Interviewer: The target is the inhibitor I9 domain-containing protein from Wallemia mellicola.

Target sequence: MNAEQHERYIVVFKDSASDAEIKNYAQEVESGGGKIVHHYNPDGIMKSFAGHIPQNVYTSLSAQSGQSPIDFIEKDKEMKIQ

Starting nanobody, numbered sequentially: QVQLQESGGGLVQAGGSLRLSCAASGTIFSILIAGWYRQAPGKEREFVATITLGGRTKYADSVKGRFTISRDNAKNTVYLQMNSLKPEDTAVYYCAVLVFPGDPDGPAEEYWGQGTQVTVSS

Predicted starting complex, target first:
Amino acid sequence: MNAEQHERYIVVFKDSASDAEIKNYAQEVESGGGKIVHHYNPDGIMKSFAGHIPQNVYTSLSAQSGQSPIDFIEKDKEMKIQ
Amino acid sequence: QVQLQESGGGLVQAGGSLRLSCAASGTIFSILIAGWYRQAPGKEREFVATITLGGRTKYADSVKGRFTISRDNAKNTVYLQMNSLKPEDTAVYYCAVLVFPGDPDGPAEEYWGQGTQVTVSS
Repeated sequence: MNAEQHERYIVVFKDSASDAEIKNYAQEVESGGGKIVHHYNPDGIMKSFAGHIPQNVYTSLSAQSGQSPIDFIEKDKEMKIQ
Repeated sequence: QVQLQESGGGLVQAGGSLRLSCAASGTIFSILIAGWYRQAPGKEREFVATITLGGRTKYADSVKGRFTISRDNAKNTVYLQMNSLKPEDTAVYYCAVLVFPGDPDGPAEEYWGQGTQVTVSS
């Protein structure tokens, strides 16, 4: 696992995903050496979390498409200060 | 530290169109997710639309095909184009954003606007 820098991603879940499922995926990210910067909020804007996700964890999450509660994963692009 | 200003609401006849704007200002590194919600009198606030930094969108079934969310990252502004308006679209519309407020390694924060009234007459 490369600990120097982890890309930041937004992980967005299907409407059918349970709170427990979403929290379990966030724990998988942390267990793999990632860091959550936006924790899932059941009352928030959408079913999602965001964090710095190690490449091997990202690959594992992406490989589950179609069979998991994850809708999509989006790489957080270069940011601008306004 | 972040302020949201909605604009573009008003009174419109059924079948008409309105374009809402939500301008974000303050200490903003990026807007990760932006969305629109609405609340009619006597009802709970409901989801209308969201857009991610990468441009992916979601819509409530009641507005699909009529409303379009978009964003202008250079202006930190989010838009909601509302076409074919119906009396049941009457509500206060709120902009909400999940922002990365400065340090890219710091926590993201949620902000909500004060709302703009949309009234659709029959």

Designer: Every structure and binding effect we discuss is a computational prediction, not a measurement.

Interviewer: What happens with F29L in the binder's CDR1 and P104I in CDR3?

Designer: Predicted binding is about the same, so the starting design remains the incumbent. Phe29 rests against target Met79 and Ile81, whereas Leu29 only grazes target Glu78. Ile104, replacing a loosely engaged proline, picks up Met79 and a backbone hydrogen bond to target Arg8. The losses and gains may cancel.

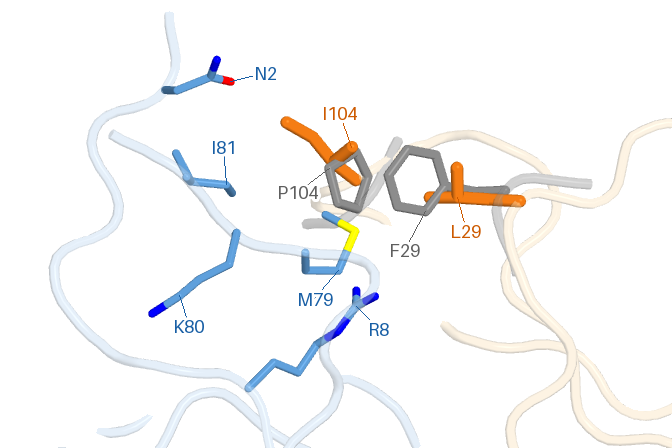
F29L and P104I near target Arg8, Met79 and Ile81, with old side chains gray, new ones orange and target residues blue. Only one of the repeated predictions is pictured each time, with dashes for its possible hydrogen bonds; some don't hold up in repeat predictions, and the text doesn't count them.

Interviewer: And T52S, in CDR2?

Designer: Predicted affinity rises, making this mutant the incumbent. Serine keeps threonine's contact with target Phe72 and hydrogen bond to Glu74. Binder Ser30 and the Leu53 backbone gain hydrogen bonds to target Asp76 and Glu74 respectively, and Phe29 reaches target Lys77. Shedding a methyl group may let the loops settle closer.

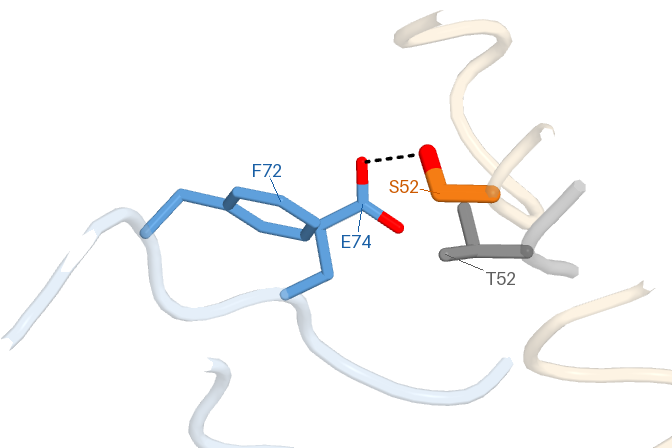
T52S beside target Phe72 and Glu74.

Interviewer: What does I33Y do in CDR1?

Designer: It scores below the incumbent. Isoleucine sits against target Ile10 and Met46, and tyrosine adds Val12 and Phe72. But the binder shifts and loses the contacts that came with T52S, suggesting the ring is too bulky for this hydrophobic patch.

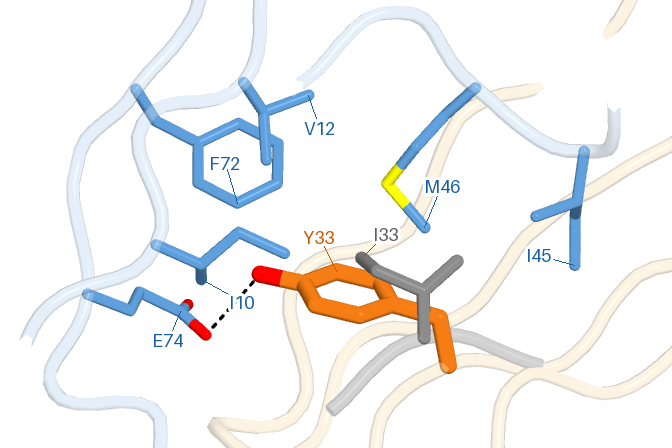
I33Y among target Ile10, Val12, Met46 and Phe72.

Interviewer: How about F100K with G102W, in CDR3?

Designer: Predicted binding is weaker. Phe100 lies against target Arg8, Val37, Ala50 and Asp76, while Gly102 skims target Met79. The mutant cannot be placed reliably, so losing the phenyl ring is only one possible cause.

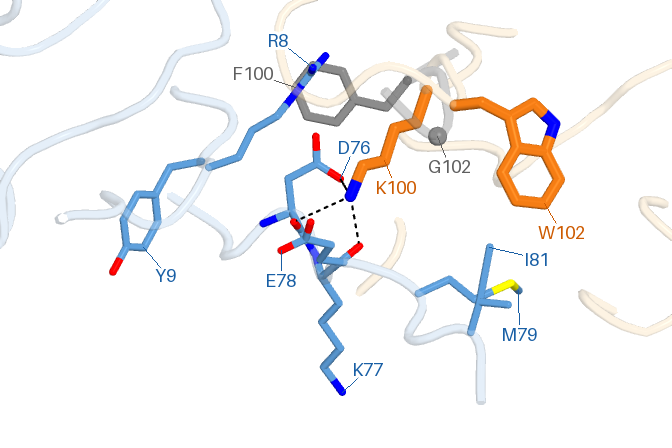
F100K and G102W near target Arg8, Asp76 and Met79.

Interviewer: What about I33M?

Designer: It is predicted to be tolerated, with no clear gain, so isoleucine stays. The flexible methionine keeps target Met46 but lets go of Ile10. As the binder shifts, CDR3 gains backbone hydrogen bonds to target Arg8, perhaps offsetting CDR1's lost contacts with target Asp76 and Lys77.

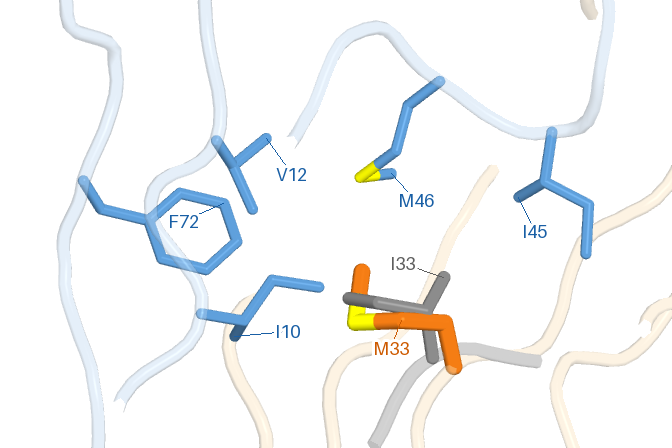
I33M beside target Ile10 and Met46.

Interviewer: And S52G?

Designer: Predicted affinity falls sharply. Glycine has no side chain to touch target Phe72 or hydrogen-bond to Glu74, and it may loosen the loop. That is an inference, since the mutant's placement is uncertain.

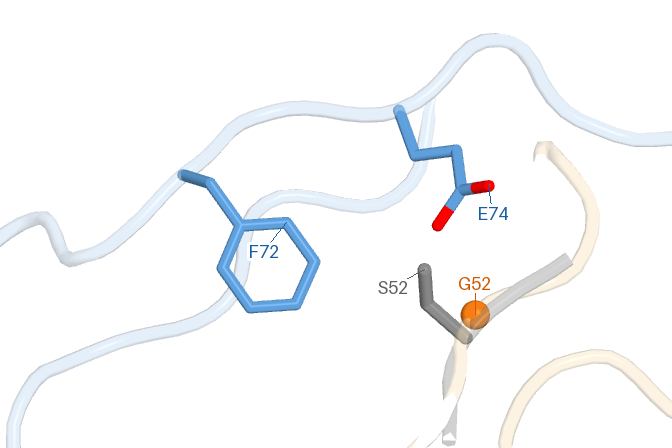
S52G beside target Phe72 and Glu74.

Interviewer: What comes of pairing P104W and E110Y in CDR3?

Designer: The modelled interaction gets weaker. Pro104 touches target Met79 and makes a backbone hydrogen bond to His52, while Glu110 lies along target His38, Gly44 and Ile45. The large aromatics may not fit, but there is no dependable pose, and neither edit can be singled out.

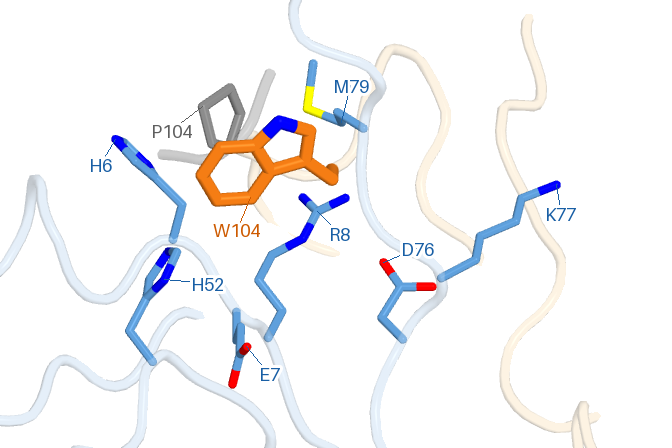
P104W, laid onto the incumbent's pose, near target Arg8, His52 and Met79.

Interviewer: And L98S with F100H, in the same loop?

Designer: This mutant scores below the incumbent. Leu98 normally contacts target His38, and Phe100 covers the patch around target Arg8. Both replacements are smaller and more polar, which plausibly costs packing, though the prediction offers no trustworthy arrangement.

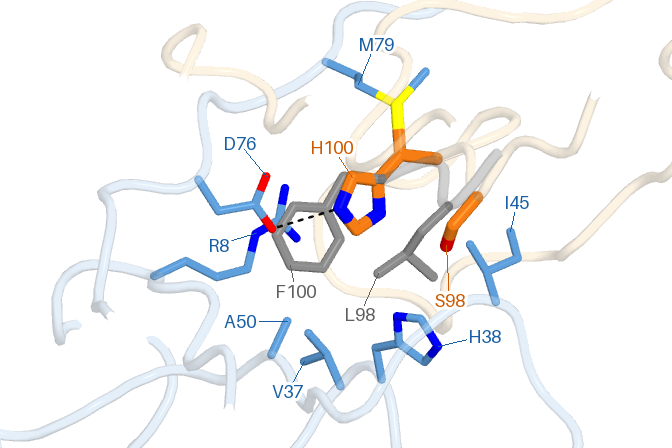
L98S and F100H near target Arg8, Val37 and His38.

Interviewer: What does P101Y do?

Designer: It is predicted to be damaging. Pro101's backbone hydrogen-bonds to target Arg8, whereas tyrosine finds no lasting contact. Other CDR3 residues gain hydrogen bonds, but the contacts that came with T52S disappear. Proline's rigidity may help shape the loop.

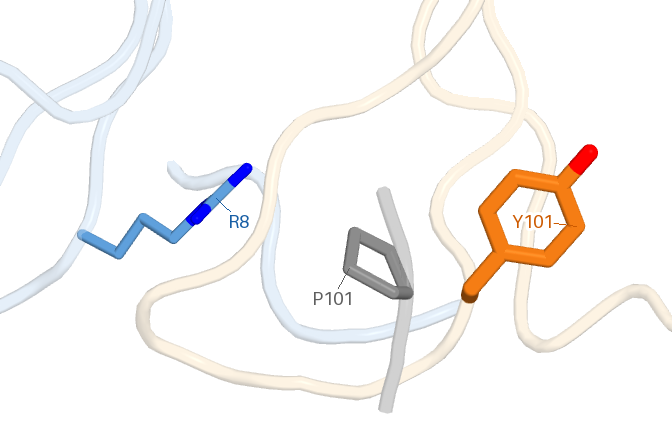
P101Y beside target Arg8.

Interviewer: How does F100Y fare?

Designer: Predicted affinity falls. Tyrosine adds hydrogen bonds to target Arg8 and Asp76 but gives up phenylalanine's packing against Val37 and Ala50. The binder shifts, again losing the T52S gains. The hydroxyl seems to pull the ring away from its nonpolar partners.

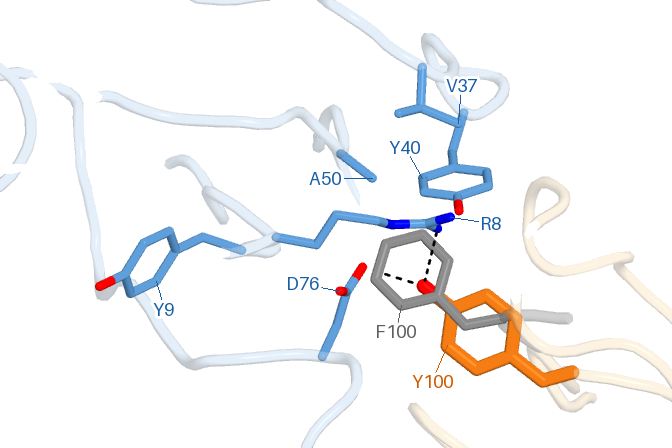
F100Y among target Arg8, Val37, Ala50 and Asp76.

Interviewer: And F100G together with P104K?

Designer: Predicted binding is weaker. Gly100 keeps none of the ring's contacts, and Lys104 merely brushes target Arg8 instead of engaging His52 and Met79. Binder Ala108 also loses its backbone pairing with target Val37. An emptied patch or a positive charge near arginine could each contribute.

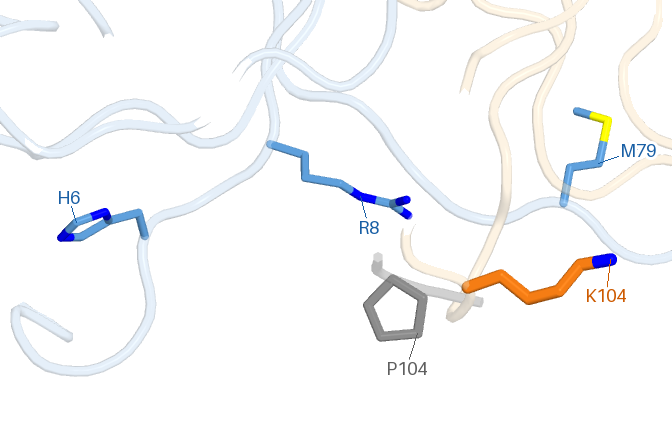
P104K near target His6, Arg8 and Met79.

Interviewer: What about S52R?

Designer: It scores far below the incumbent. Arginine could in principle pair with target Glu74, but no reliable pose emerges. It is probably too long for the spot serine occupies by target Phe72 and Glu74.

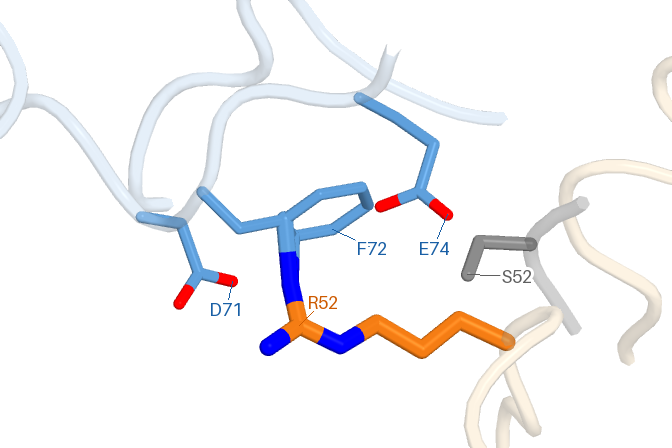
S52R near target Asp71, Phe72 and Glu74.

Interviewer: And I33L?

Designer: The modelled interaction gets stronger, and this mutant becomes the incumbent. Leucine touches target Ile10 and Met46 just as isoleucine does, so the contacts don't explain the gain. Its branching may simply fit better.

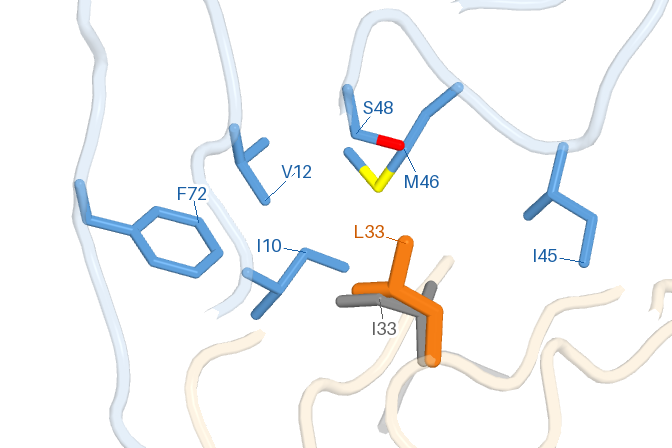
I33L beside target Ile10 and Met46.

Interviewer: What happens with P104Y and P107D in CDR3?

Designer: Predicted affinity rises, and both edits carry forward. Where proline offers a backbone hydrogen bond to target His52, Tyr104 lies against target Arg8, His52 and Met79 and hydrogen-bonds to Arg8 and the His6 backbone. Binder Pro101 and Asp103 lose their bonds to Arg8. Position 107 only grazes target Val37 either way. The contacts point toward tyrosine, but no mutant separates the edits.

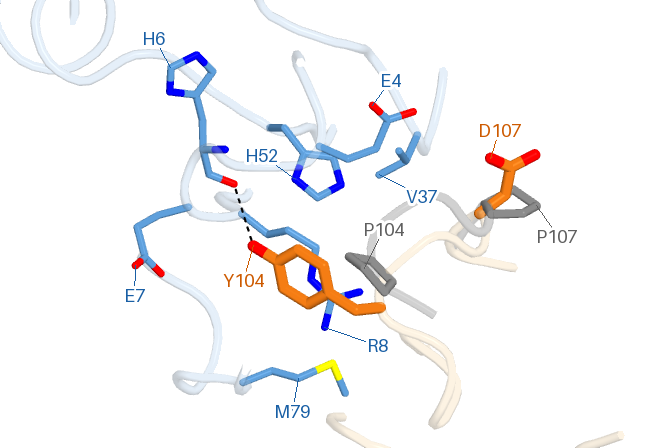
P104Y and P107D near target His6, Arg8, Val37, His52 and Met79.

Interviewer: How about L32I in CDR1 with G54L in CDR2?

Designer: The pair is predicted to be advantageous and joins the incumbent. Ile32 keeps target Ile10 but drops Asp76. Leu54 preserves glycine's backbone hydrogen bond to target Glu74 and adds packing against it. Farther off, Phe100 trades target Val37 for Tyr9 and Ala50. The extra covered surface may help, though neither edit can take the credit alone.

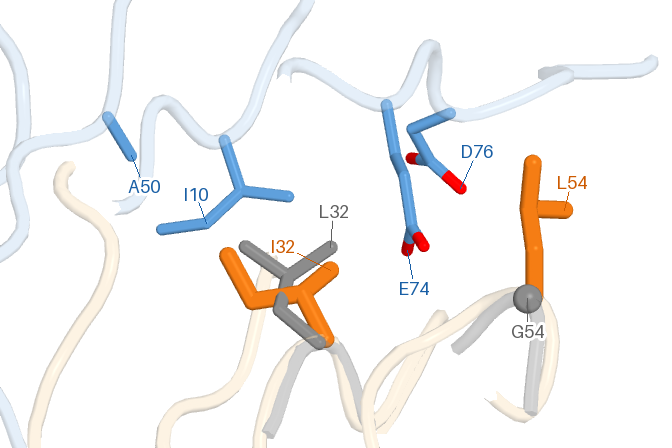
L32I and G54L near target Ile10, Glu74 and Asp76.

Interviewer: And S30G in CDR1 with F100D?

Designer: Predicted binding is much weaker. Gly30 loses serine's hydrogen bond to target Asp76. Asp100 forms a salt bridge with target Arg8 but forfeits the ring's packing there and against Tyr9, Ala50 and Asp76. Charge pairing apparently cannot repay the combined losses.

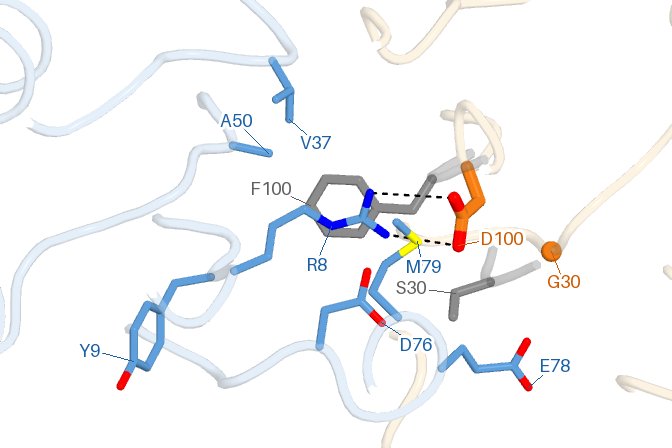
S30G and F100D near target Arg8, Tyr9, Ala50 and Asp76.

Interviewer: What does L53D do in CDR2?

Designer: It scores above the incumbent and replaces it. Aspartate keeps the backbone hydrogen bond to target Glu74 and exchanges leucine's contact with target Asp76 for a salt bridge to Lys77. That attraction may outweigh repulsion from nearby target Glu74 and Glu78. Other contacts move too, with Tyr104 leaving target Arg8 and reaching Ile81.

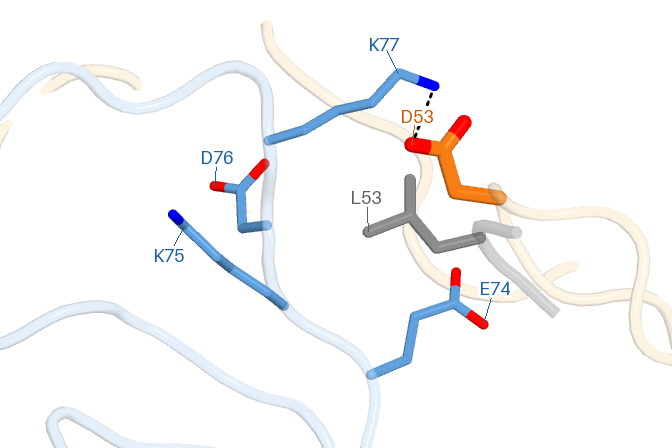
L53D beside target Glu74, Asp76 and Lys77.

Interviewer: Which design comes out best overall?

Designer: The one carrying L32I, I33L, T52S, L53D, G54L, P104Y and P107D. It scores far above the start, with a confidently predicted interface.

Its sequence: QVQLQESGGGLVQAGGSLRLSCAASGTIFSIILAGWYRQAPGKEREFVATISDLGRTKYADSVKGRFTISRDNAKNTVYLQMNSLKPEDTAVYYCAVLVFPGDYDGDAEEYWGQGTQVTVSS

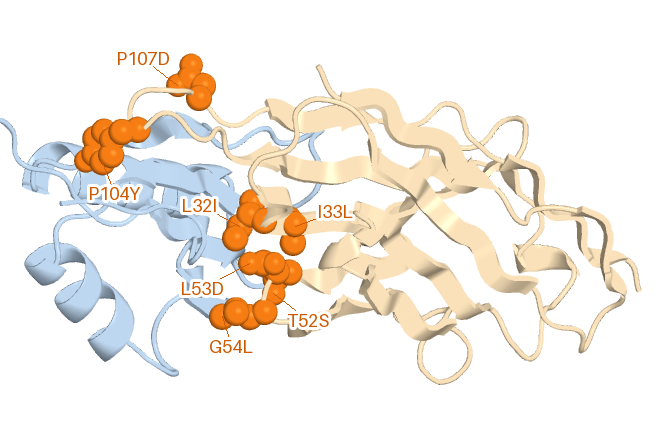
The final complex, with the target pale blue, the binder pale orange and side chains that differ from the start as orange spheres.

Interviewer: So what does this target want from a binder?

Designer: The predictions favor branched aliphatic side chains at binder positions 32 and 33 against target Ile10, with Leu33 also meeting target Met46. In CDR2 they favor a small hydroxyl residue at 52 for target Glu74 and an acid at 53 for target Lys77. In CDR3 they favor Phe100 and Pro101 by target Arg8. Tyr104, by target His52 and Met79, and Leu54, on target Glu74, also look useful, though each arrives with a partner edit.

Unchanged contacts complete the modelled interface: binder Tyr37 and Glu110 hold target Ile45, Lys58 pairs with target Asp15, Leu98 meets target His38, and Ala108 bonds to the backbone of target Val37.

The predictions disfavor glycine or arginine at 52, tyrosine at 33 or 101, and every mutant that replaces Phe100, although only F100Y tests that position alone. They also warn against gaining local contacts at the price of dislodging the other loops.